Target, a reverse transcriptase sequence from Rhodopirellula: MDRFSCQRSLTCAGPLSTFRGQFHFKQRASEIFRKSRGVSMKSRLSEFRSYAMGWMGYFALDQVRTTFVTLDKWLRRRVRACYWKQWKKSKTRLKHLISLGVSYRVARGFAMSGKGAWRLSMTSGVQRALSIEYLTAEGLLNLEERWHSFAPLRRTA

Starting design, a 70-residue minibinder: DDDDGFPPEERREILQHFRLGLLYFRRLGISDEEALERLVRGVFPPDEDGDFEPDKERFRRLFFRFVRRQ

The predicted pose of the binder on its target:
């Protein structure tokens, strides 16, 4: 049950500093991905990378792996929903899904859906199209991988 | 169907996060109602058009049910 050790300690006074860091990270990430007008996703992902690299250097040294696995899941859902919302129209969504390798029939079903970006960000079709590999190639930082790169420093600290 | 758009394990993590958030904001003198509003805004993607207000309302009700049962 080592995977829950940090989460169990969240009921103690120490967990409040972890919460504060997570809360500020989420606020800043949300601001970056709210700048939809006149700013490309590539520019947003670059801006996020710059912020997250600095923040990880501050936050990562005394945190456990699962903290960043959880934040990565939170982040990817936000980024996927942001892509979906920026596409806006069914025609644009269909075009992008097809370009990302979704079959026409499946892409049409998602593009014509009346569901909002929040619900669609959990669908297997959106997750397959906007895969972890795709998002990484677009420039989205992987927090767990970054956290893992600090392992030598945590052992000497 | 208790579909709030989260897998069960993710829901547990969010509930733990919110409990710590309420504690954190109380120490800053922020009411639970205002704290919850700030926390809920951090759950959903950026919402420039208010598209998620029904989902936010549903999530608030589900969250209070879980808190009250504990």
């Amino acid at each position: 049950m080592d995977r829950f050790s940090c989460q169990r300690s969240l009921t103690c006074a120490g967990p409040l500093s972890t919460f504060r860091g997570q809360f500020h990270f989420k606020q800043r990430a949300s601001e970056i991905f709210r700048k939809s007008r006149g700013v490309s996703m590539k520019s947003r992902l670059s801006e996020f990378r710059s912020y997250a690299m600095g923040w990880m250097g501050y936050f990562a040294l005394d945190q456990v792996r699962t903290t960043f696995v959880t934040l990565d899941k939170w982040l990817r859902r936000r980024v996927r929903a942001c892509y979906w919302k920026q596409w806006k129209k069914s025609k644009t969504r269909l075009k992008h899904l097809i370009s990302l390798g979704v079959s026409y029939r499946v892409a049409r079903g998602f593009a014509m859906s009346g569901k909002g970006a929040w619900r669609l960000s959990m669908t297997s079709g959106v997750q397959r199209a906007l895969s972890i590999e795709y998002l990484t190639a677009e420039g989205l930082l992987n927090l767990e991988e970054r956290w893992h790169s600090f392992a030598p420093l945590r052992r000497t600290a | 169907d208790d579909d709030d758009g989260f897998p069960p394990e993710e829901r547990r993590e969010i509930l733990q996060h919110f409990r710590l958030g309420l504690l954190y904001f109380r120490r800053l003198g922020i009411s639970d109602e205002e704290a919850l509003e700030r926390l809920v805004r951090g759950v959903f993607p950026p919402d420039e058009d208010g598209d998620f207000e029904p989902d936010k309302e549903r999530f608030r009700r589900l969250f209070f049910r879980f808190v009250r049962r504990q």

The site was mostly helical, with aromatic residues (F19, F23, W74, W118) set among basic ones (R77, R78, K85, R119). The binder met it with three helices and their loops. All structures and outcomes here were computed by structure prediction, not measured.

Trial 1 made the substitutions G5D/Y24I/F25I, and the variant was predicted to bind far worse than the starting design. No reliable pose emerged. Binder G5 had made a backbone hydrogen bond to target R77, while Y24 and F25 in helix 1 had rested on target F19. Isoleucine may be a poor stand-in for those broad rings.

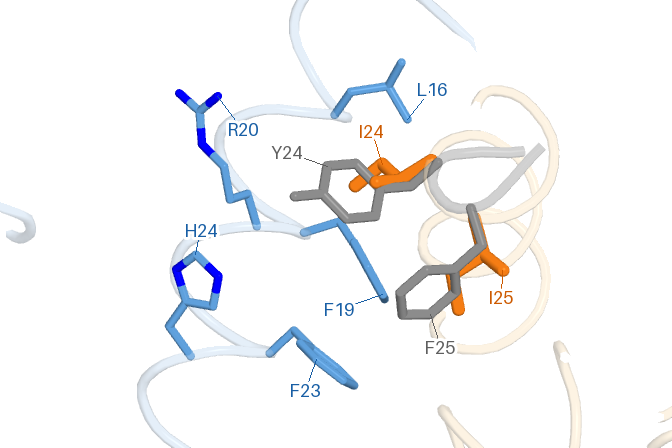
Y24I and F25I laid onto the earlier pose near target F19, R20 and F23, with old side chains gray, new ones orange and target residues blue. The close-ups each come from a single predicted structure, whose polar contacts are dashed; the text follows the consensus of the predictions, so the two can differ.

Trial 2, L15E/F52D, tied with the working design in predicted binding and was not kept. Binder position 15 made no lasting contact either way. In helix 3, F52 had packed against target A117 and W118. The aspartate still touched W118 and hydrogen-bonded to the backbone of both, perhaps compensating for the missing ring.

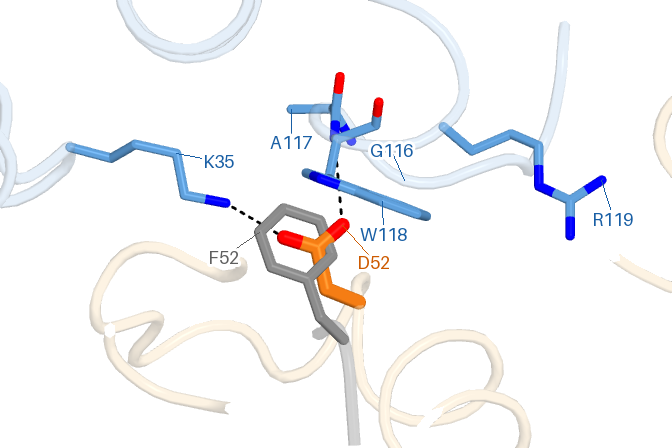
F52D beside target A117 and W118.

According to the prediction, trial 3's G5A/F25W bound far worse, with no dependable pose. Alanine restricts a loop more than glycine does, and tryptophan might crowd the space F25 had occupied against target F19 and F23. Either could have been responsible.

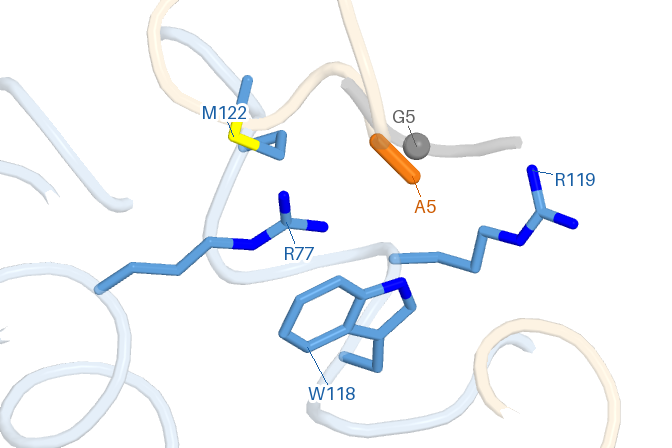
G5A laid onto the earlier pose near target R77, W118 and R119.

In trial 4, R27I/G42D was predicted to bind worse than the working design. Binder R27 had lain against target L16, which the shorter isoleucine only grazed. D42 in helix 2 kept the backbone bonds to target W74 and R78 and reached F23 and K26. However, binder L20, L39 and F44 lost packing against target aromatics, suggesting that the fit had shifted.

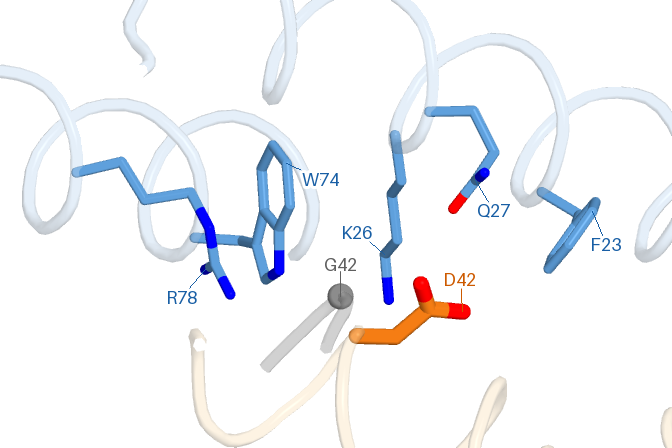
G42D among target F23, K26, W74 and R78.

For trial 5, D4K/R58D, the prediction favored the working design by a wide margin. Binder D4 had only brushed target W118 and R119, and binder R58 had sat near R119, positive beside positive. An acid at 58 might have relieved that repulsion, though K4 added a positive charge nearby. The variant had no trustworthy pose to settle the matter.

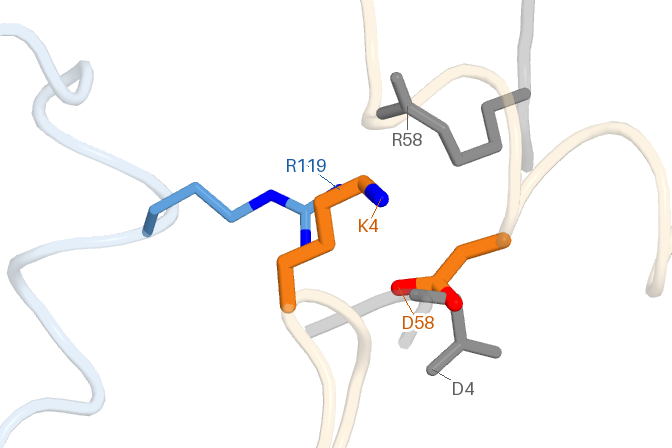
D4K and R58D laid onto the earlier pose near target R119.

Trial 6's D2E/D3L was predicted to bind better and became the working design. Neither new loop residue held a steady contact, and D3's salt bridge to target R119 disappeared. Elsewhere, binder E48 gained a bridge to target R34 while D47 lost one to target K85. These contacts did not explain the gain.

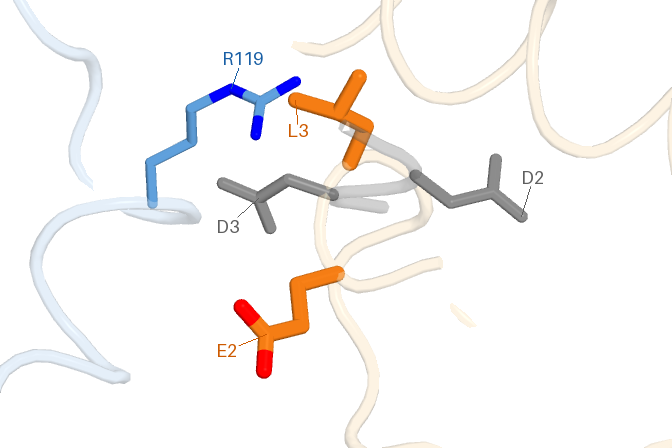
D2E and D3L with target R119.

Trial 7, P7A/E13D/R58E, was expected to bind far worse and gave no convincing pose. Binder P7 and E13 had made only glancing contact with target M122 and T70. Another acid at 58 had brought no evident benefit, although a looser loop or a shorter side chain at 13 could also have hurt.

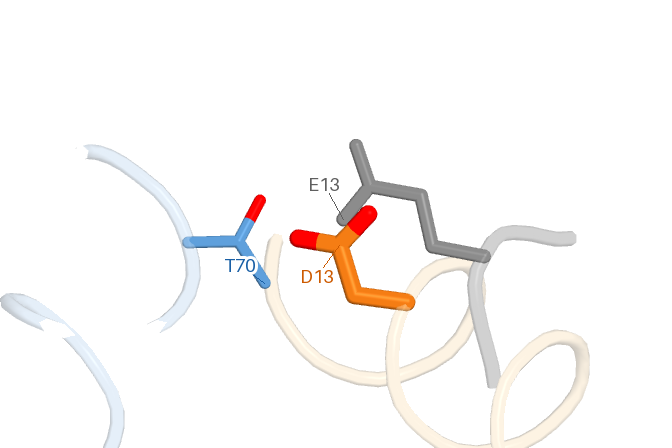
E13D near target T70.

In trial 8, H17N/R58G against the working design, the predicted advantage went heavily to the working design. Binder H17 had packed on target F19, and asparagine offered no ring in its place. Glycine could also have destabilized helix 3. Without a reliable pose, both remained guesses.

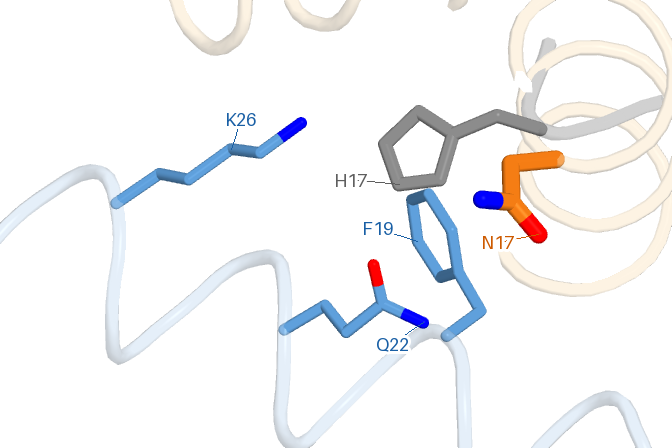
H17N near target F19, Q22 and K26.

Trial 9's E48D/F52L was modelled as binding worse than the working design. In the loop after helix 2, binder E48 had a salt bridge to target R34 and a hydrogen bond to S36, but the shorter aspartate merely skimmed target K35. Leucine at 52 kept contact with target W118 and lost K85. Either loss might have mattered.

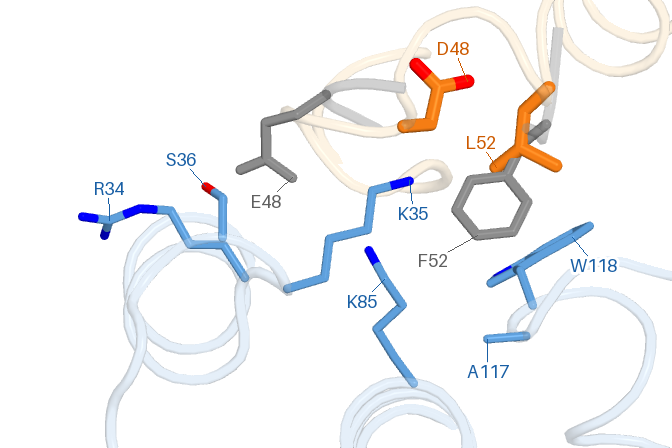
E48D and F52L with target R34, S36, K85 and W118.

With F25Y/F44Q/D51Q, trial 10 was predicted to bind far worse, and its pose was uncertain. The substitutions added a hydroxyl where the binder met target F19 and F23, removed a ring from its place against target W118, and neutralized an acid paired with target K85. Each was a plausible cost.

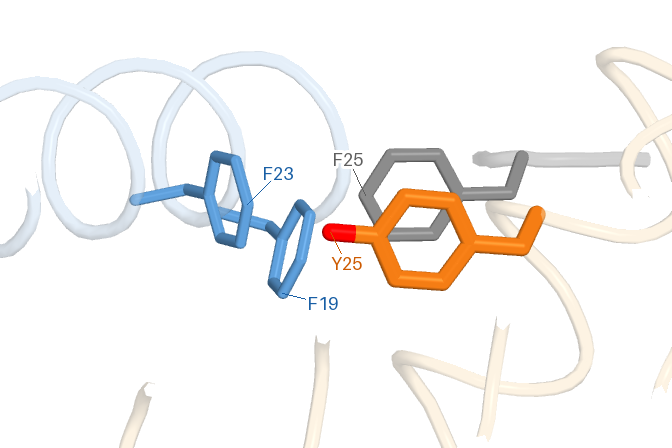
F25Y laid onto the earlier pose beside target F19 and F23.

Trial 11, H17W/V43Y/P45G, had the predicted advantage over the working design and replaced it. Where binder H17 had packed only on target F19, tryptophan spread across F19, Q22, F23 and K26. V43 had offered a backbone bond to target R78, whereas tyrosine bonded through the backbone to W74 and packed against W74 and W118. G45 gave up proline's contact with target W118, and binder E9 and E10 gained salt bridges to target K73 and R77. Larger rings covering more target surface were a likely reason, though none was tested alone.

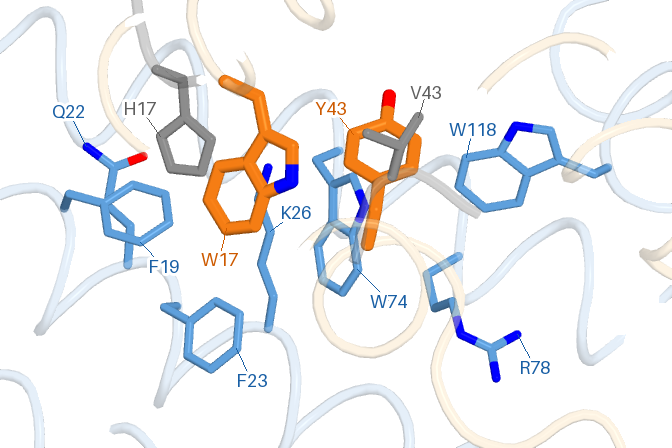
H17W and V43Y among target F19, Q22, F23, K26, W74 and W118.

According to the prediction, trial 12's Y24F/F52D bound about as well as the working design, which stayed. Binder F24 lost target L16 but held F19 and R20, suggesting that the hydroxyl was dispensable. D52 again traded ring packing for a hydrogen bond to the backbone of target W118.

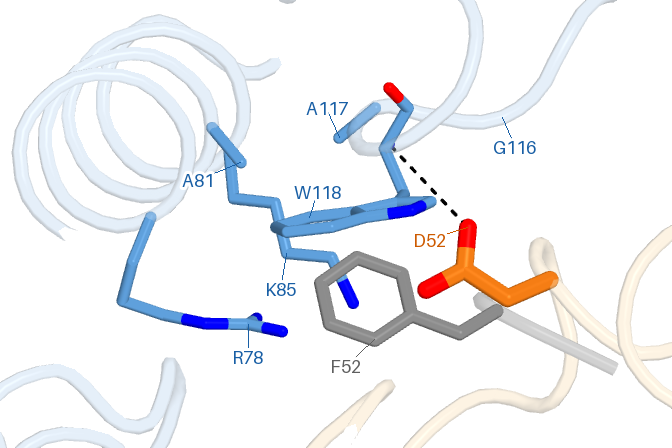
F52D near target R78, K85 and W118.

Trial 13, L23R/F44N/R58S, was expected to bind far worse. Binder R23 still touched target L16, as leucine had. N44 scarcely reached target W118, binder Y43 lost its packing there too, and S58 made no lasting contact. Exposing W118 may have been costly, and removing the like-charge pairing at 58 did not rescue the variant.

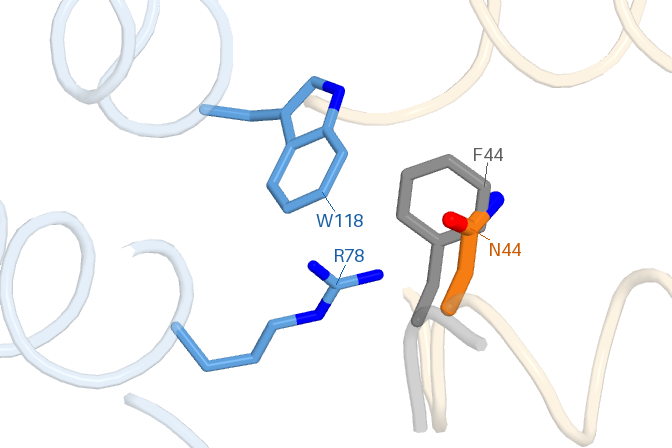
F44N beside target R78 and W118.

In trial 14, E10V/E48D held a large predicted advantage and became the working design. Binder E10 had a salt bridge to target R77 and a hydrogen bond to W118. Valine instead packed against R77 and M122, while binder E13 took over the bridge and F6 also reached M122. Unlike in trial 9, D48 kept the bonds to target R34 and S36, so its behavior seemed to depend on its surroundings. New nonpolar packing with the charge pairing preserved may explain the gain.

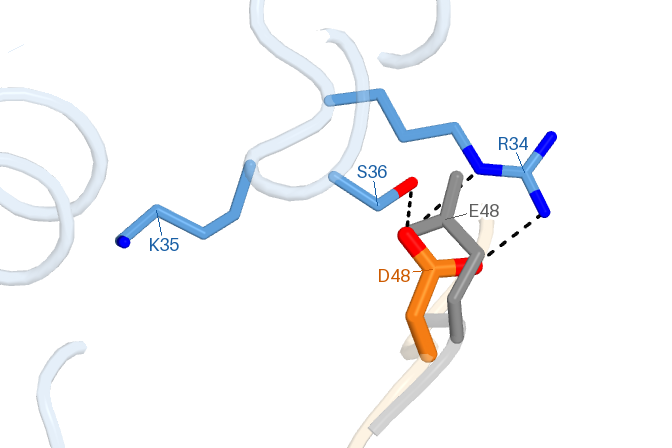
E48D beside target R34, K35 and S36.

Trial 15's W17M/G42A/G45P was modelled as binding worse. Methionine only skimmed the target F19, F23 and K26 surface that tryptophan had covered. Binder A42 gained contacts with target F23, Q27 and S30, and P45 with target R34 and R78, but binder F6 and L23 lost their packing. The new contacts apparently could not offset the losses.

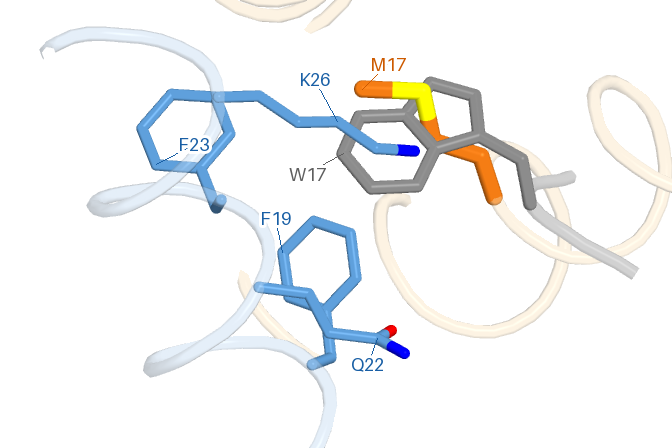
W17M facing target F19, Q22, F23 and K26.

In trial 16, L23M/P46D was predicted to bind about the same and was not kept. Binder M23 held target P15 but lost L16, and D46 only brushed target R34, where proline had packed on S30 and R34. Those contacts seemed to tolerate change.

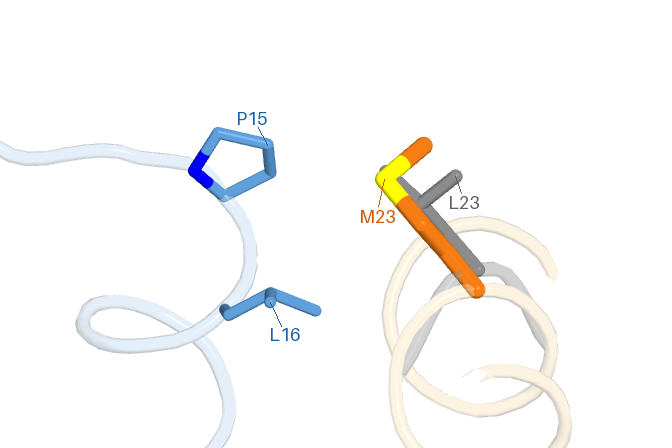
L23M beside target P15 and L16.

The best design came from trial 14 and carried D2E/D3L/E10V/H17W/V43Y/P45G/E48D. It had a confidently modelled interface and was predicted to bind far better than the start.

Final design: DELDGFPPEVRREILQWFRLGLLYFRRLGISDEEALERLVRGYFGPDDDGDFEPDKERFRRLFFRFVRRQ

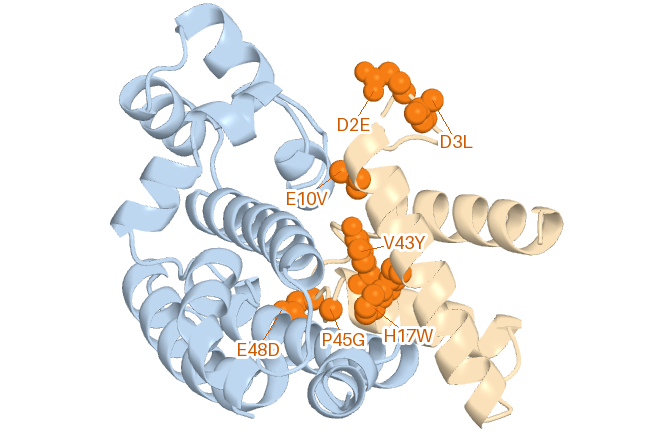
The final complex, with the target pale blue, the binder pale orange and side chains that differ from the start as orange spheres.

For this target, the predictions favored covering two aromatic patches. Binder W17, L20, Y24, F25 and L39 gathered around target F19, with a large ring preferred at 17, while binder Y43 and F44 covered target W74 and W118. A small nonpolar residue at binder position 10 suited the space by target R77 and M122. Acids belonged opposite the target's basic residues: binder E9 at K73, E13 at R77, D48 at R34, D47, D49 and D51 at K85, and D55 at R119. Binder positions 23, 46 and 52 appeared more forgiving, at least of some substitutions.

The predictions argued against shrinking binder residue 17, making 44 polar, or replacing G5, F25 or R58. Every variant that replaced R58 fared far worse, despite the like charge it placed beside target R119. Since substitutions always came in groups, these remain inferences about individual positions.